# Fitting a nanobody to a helical face of ComEA

This site on the competence protein ComEA from Marinobacter poses a mixed chemical problem. A binder has to cover exposed aliphatic side chains on a helix while accommodating the charges and hydrogen-bonding groups around them. All structures and binding outcomes here were computed, not measured.

Target sequence: MKKTRQFFTSLALILSLFPVTAQVWAEEPAQQEASVVNINTATAAELAVLDGIGESKALAIVADRNANGPFESEDDLTRVRGIGDATVESNRNRITTR

Starting nanobody: QVQLQESGGGLVQAGGSLRLSCTTSGRTSDLEVLSWFRQAPGEEREFVGAFLVSSGVKDYADSVKGRFTISRDNAKNTFYLQMNSLKTEDTAVYYCAAALPSRLLLGGGRNYWGQGTQVTVSS

Numbering is sequential along each chain, not by an antibody scheme. Target residues carry the label ComEA, and all others are the binder's. Each trial was compared with the template, meaning the best design up to that point.

## Trial 1: V33M and D59E

Val33 lay against ComEA Leu59 and Val62, while Asp59 touched that leucine and formed a salt bridge with ComEA Arg81. Together, V33M and D59E worsened predicted binding. No reliable pose emerged, but the longer side chains may have fitted poorly.

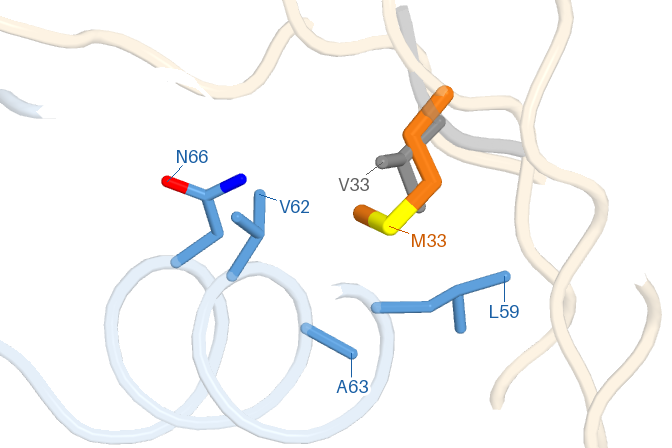
V33M beside ComEA Leu59 and Val62, with the old side chain gray, the new one orange and target residues blue. Throughout, dashed lines are the polar contacts of just the one model drawn; a bond that most other predictions lack is treated as absent in the text.

## Trial 2: L52Y, P101L and S102E

Leu52 contacted ComEA Glu55 and Leu59, Pro101 met ComEA Thr43, and Ser102 hydrogen-bonded to the ComEA Thr41 backbone. The variant was predicted to underperform the template badly. Its placement was uncertain, so crowding from the added bulk is only a guess.

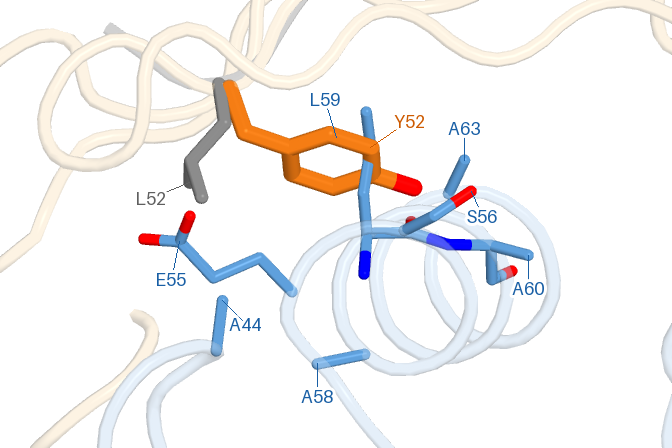
L52Y overlaid on the earlier pose, near ComEA Glu55 and Leu59.

## Trial 3: L52R, K58M and S102H

Leu52 and Ser102 began with those same contacts, and Lys58 grazed ComEA Leu59. The computed effect of replacing all three was strongly unfavorable. There was no dependable pose, though arginine's charge may have suited the target leucine poorly.

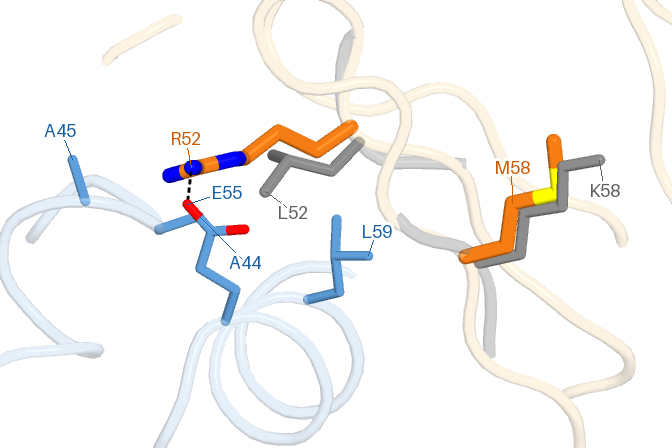
L52R and K58M near ComEA Glu55 and Leu59.

## Trial 4: N111G

Asn111 in CDR3 touched and hydrogen-bonded to ComEA Asn66. After N111G, predicted affinity rose, and this variant became the template. Gly111 bonded to the same asparagine through its backbone, and Ala99 gained contact with it. Removing the side chain perhaps let the loop settle closer.

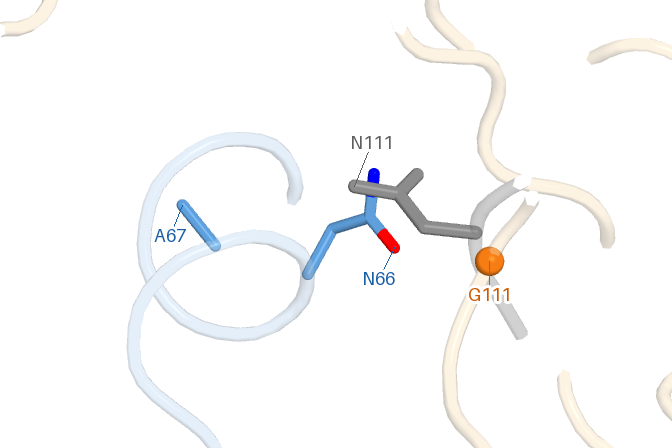
N111G beside ComEA Asn66 and Ala67.

## Trial 5: V33I and G111R

Val33 rested on ComEA Leu59 and Val62, and Gly111 held its backbone bond to ComEA Asn66. The two substitutions sharply worsened predicted binding and left the pose unresolved. Arginine may have needed too much room, although it was not tried alone.

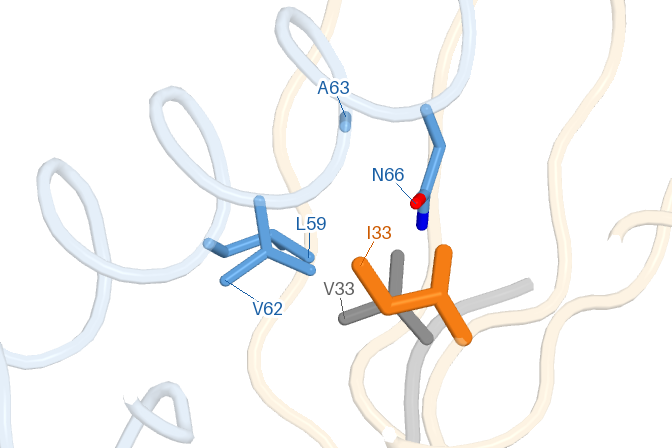
V33I near ComEA Leu59 and Val62.

## Trial 6: S35F, L52G and V57I

Ser35 skimmed ComEA Ala63, Leu52 covered ComEA Glu55 and Leu59, and Val57 met ComEA Glu55 and Ser56. This variant fell far below the template in predicted binding. No trustworthy pose resulted; lost leucine packing and phenylalanine's bulk were both plausible causes.

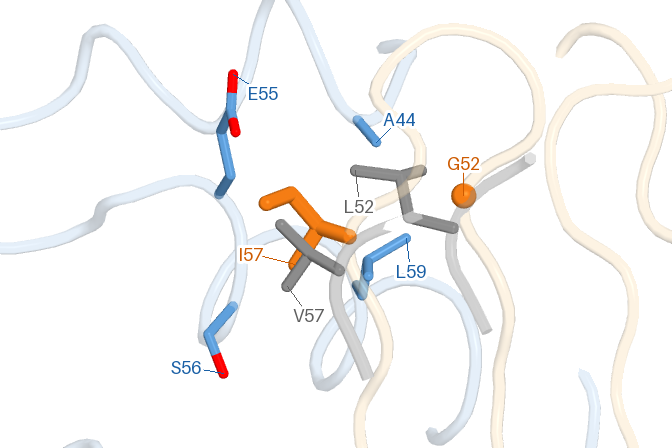
V57I and L52G near ComEA Glu55, Ser56 and Leu59.

## Trial 7: A50S, S102P and G111N

Ala50 touched ComEA Leu59, Ser102 bonded to the ComEA Thr41 backbone, and Gly111 bonded to ComEA Asn66. The predicted effect was favorable, and all three substitutions were carried forward.

Ser50 kept the leucine contact, Pro102 lay against ComEA Thr41 and Arg65, and the restored Asn111 met ComEA Asn66 with a backbone-to-backbone hydrogen bond. Arg103 gained a salt bridge to ComEA Glu46, Leu52 traded ComEA Glu55 for ComEA Ala44, and Trp113 left ComEA Ala67. Proline may have stiffened CDR3 in a useful shape, but the credit belonged to the set.

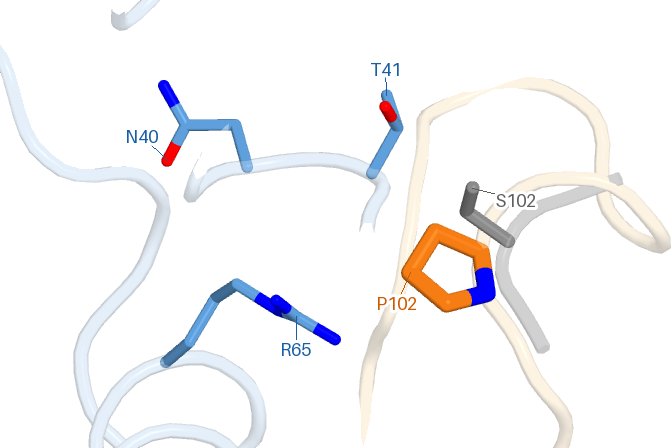
S102P near ComEA Asn40, Thr41 and Arg65.

## Trial 8: N111H

Asn111 sat against ComEA Asn66, their backbones hydrogen-bonded. After N111H, the binder showed a large loss in predicted affinity. His111 still touched and bonded to that residue, so the contacts explained little. The bond no longer joined the two backbones, perhaps because the ring displaced the loop.

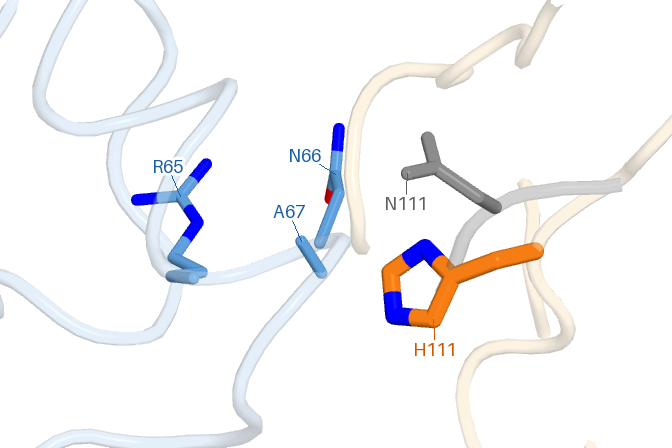
N111H near ComEA Arg65, Asn66 and Ala67.

## Trial 9: L52V

Leu52 in CDR2 contacted ComEA Ala44 and Leu59. Shortening it to valine greatly weakened modelled binding and left no reliable pose. Both residues are hydrophobic, so leucine's reach and shape probably mattered.

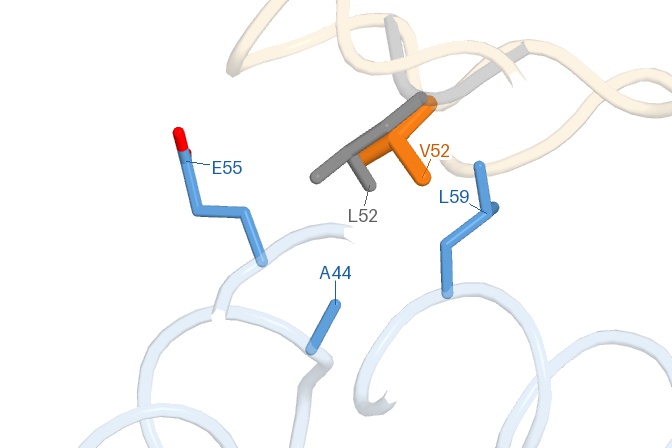
L52V overlaid on the earlier pose, near ComEA Ala44 and Leu59.

## Trial 10: L52T, K58R and G109D

Leu52 spanned ComEA Ala44 and Leu59, Lys58 brushed ComEA Ser56 and Leu59, and Gly109 grazed ComEA Arg65 and Asn66. The variant was predicted to trail the template widely. Its pose was uncertain, but threonine, being short and beta-branched, may have shared valine's problem.

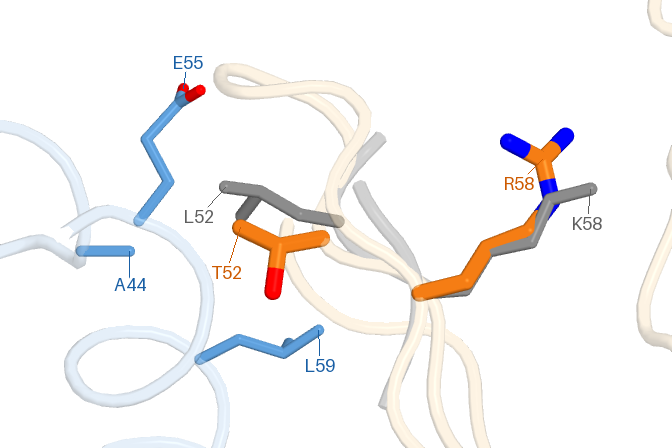
L52T and K58R overlaid on the earlier pose, near ComEA Ala44, Glu55 and Leu59.

## Trial 11: G109P, R110P and N111S

Gly109 and Arg110 lightly touched ComEA Asn66, to which Asn111 was hydrogen-bonded. The computed effect on binding was unfavorable. Pro109 made no consistent contact, Pro110 stayed peripheral, and Ser111 kept the packing without the bond. Ala99 also lost ComEA Asn66. These losses apparently outweighed the contacts regained by Leu52 and Trp113.

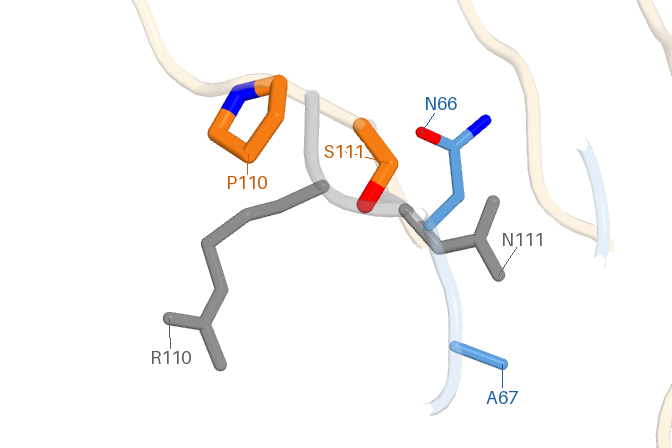
N111S and R110P near ComEA Asn66 and Ala67.

## Trial 12: V33Y and K58T

Val33 in CDR1 covered ComEA Leu59 and Val62, while Lys58 skimmed ComEA Ser56 and Leu59. After both substitutions, predicted affinity increased, giving a new template.

Tyr33 kept valine's contacts, reached ComEA Ala63 and Asn66, and hydrogen-bonded to the latter. Thr58 remained marginal. Leu52 switched from ComEA Ala44 back to ComEA Glu55, Asp59 left ComEA Leu59, and Ala99 left ComEA Asn66. A ring with a polar tip plausibly suited this aliphatic stretch ending in an amide, though neither substitution was isolated.

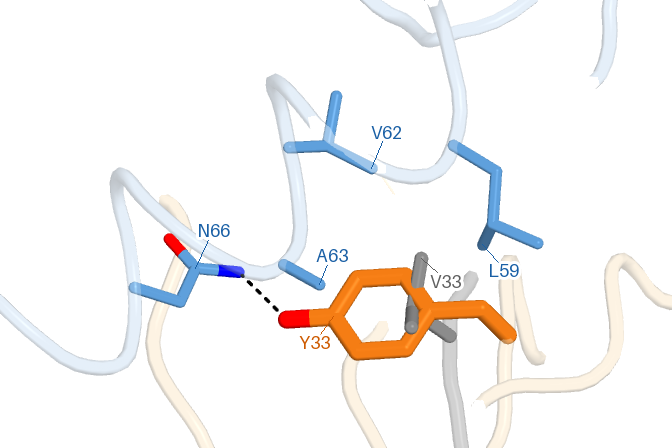
V33Y beside ComEA Leu59, Val62, Ala63 and Asn66.

## Trial 13: Y33V, P102S and N111S

Tyr33 lay along the target helix, Pro102 touched ComEA Thr41, and Asn111 touched ComEA Asn66. The variant underperformed the template in predicted binding. Val33 reached only ComEA Leu59 and Val62. The serines bonded to the backbones of ComEA Thr41 and Asn66, and some packing returned elsewhere, seemingly too little to compensate.

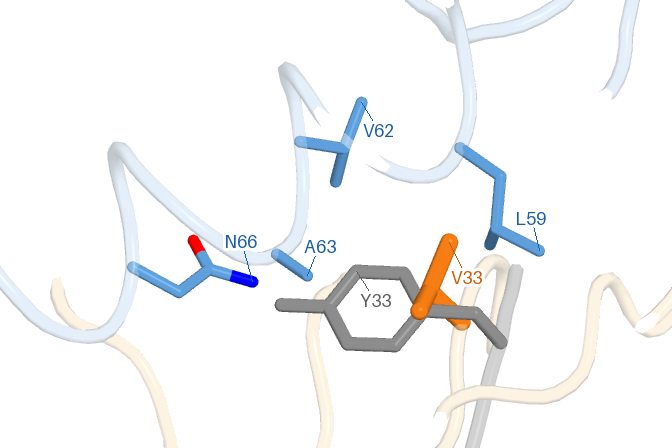
Y33V beside ComEA Leu59, Val62, Ala63 and Asn66.

## Trial 14: S55I, V57S and G109L

Ser55 hydrogen-bonded to ComEA Glu55, Val57 contacted ComEA Glu55 and Ser56, and Gly109 brushed ComEA Asn66. The predicted effect was severely unfavorable, with no clear pose. Isoleucine lacks serine's hydroxyl, and serine offers less packing surface than valine, so either could have contributed, as could bulk at position 109.

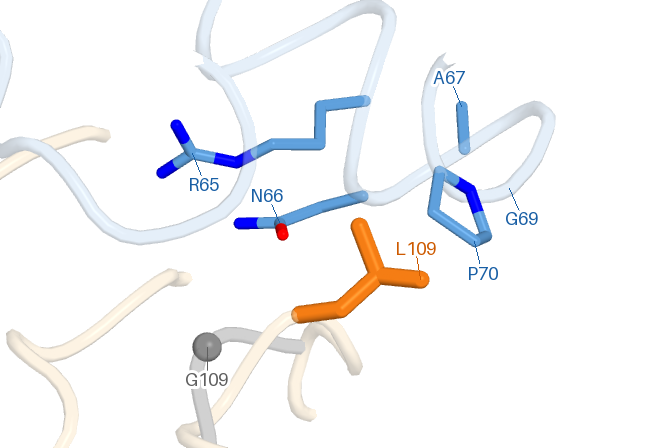
G109L overlaid on the earlier pose, near ComEA Arg65, Asn66 and Ala67.

## Trial 15: S50L

Ser50 in CDR2 rested against ComEA Leu59. After S50L, computed affinity dropped steeply, and the binder could not be placed reliably. Alanine and serine had both fitted here, suggesting a space too tight for leucine.

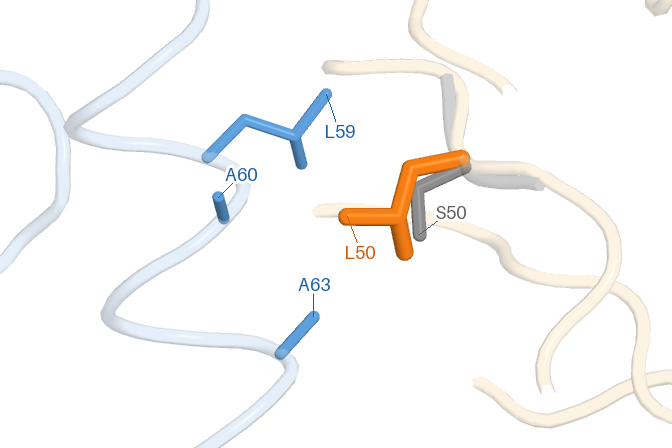
S50L overlaid on the earlier pose, near ComEA Leu59, Ala60 and Ala63.

## Trial 16: E32L and D59Q

Glu32 touched ComEA Thr43 and bonded to the ComEA Ala44 backbone, while Asp59 paired with ComEA Arg81. Replacing both acids made predicted binding much worse. No dependable pose emerged, but losing the hydrogen bond and salt bridge was a likely cause.

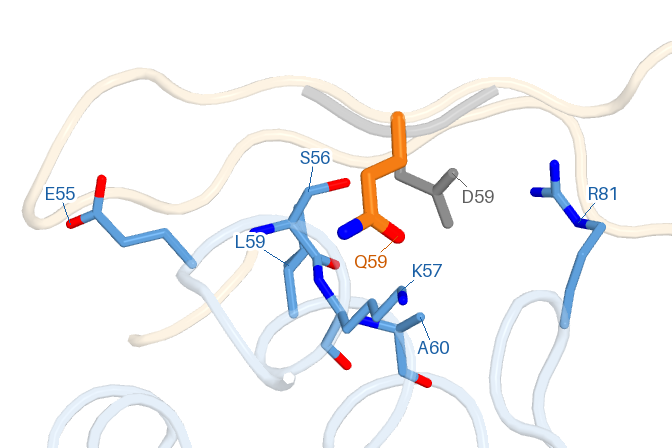
D59Q overlaid on the earlier pose, near ComEA Ser56, Leu59 and Arg81.

## Trial 17: S55G and R103F

Ser55 bonded to ComEA Glu55, and Arg103 formed a salt bridge with ComEA Glu46. This variant was predicted to bind far more weakly than the template. Its pose was unresolved, though both glutamates presumably lost their polar partners.

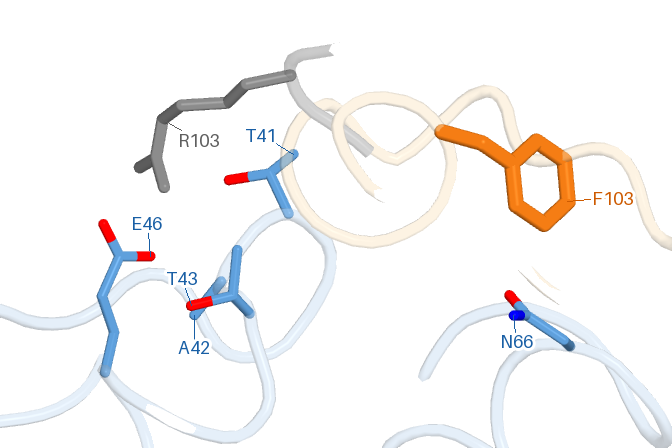
R103F overlaid on the earlier pose, near ComEA Thr43 and Glu46.

## The resulting design and the site's preferences

The best design came from trial 12. It differed from the start by V33Y, A50S, K58T and S102P, and ranked far above it in predicted binding, with a confidently modelled interface.

Final sequence: QVQLQESGGGLVQAGGSLRLSCTTSGRTSDLEYLSWFRQAPGEEREFVGSFLVSSGVTDYADSVKGRFTISRDNAKNTFYLQMNSLKTEDTAVYYCAAALPPRLLLGGGRNYWGQGTQVTVSS

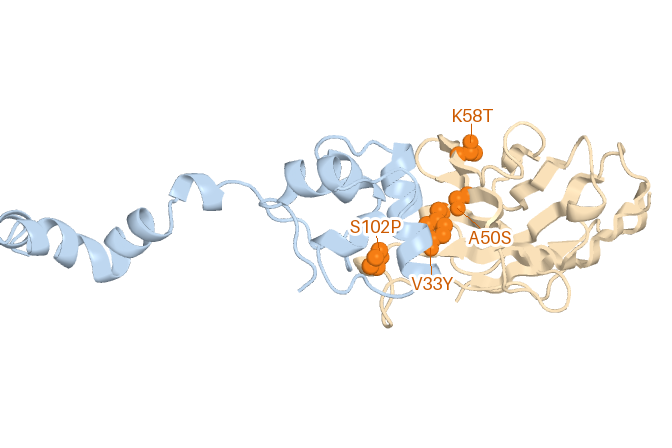
The final complex, with ComEA pale blue, the binder pale orange and side chains that differ from the start as orange spheres.

Along the target helix, the predictions favored Tyr33 reaching from ComEA Leu59 to ComEA Asn66, leucine at position 52, and a small residue at 50, with Val57 and Phe37 adding packing. Around that core, the favored design paired Glu32 with the ComEA Ala44 backbone, Ser55 with ComEA Glu55, Asp59 with ComEA Arg81, and Arg103 with ComEA Glu46, while Pro102 covered ComEA Thr41. Position 111 accepted asparagine or glycine.

Most of these preferences rested on combined substitutions. The clearest predicted warnings came from single ones: avoid shortening Leu52, putting a large side chain at position 50, or placing a bulky residue such as histidine at 111.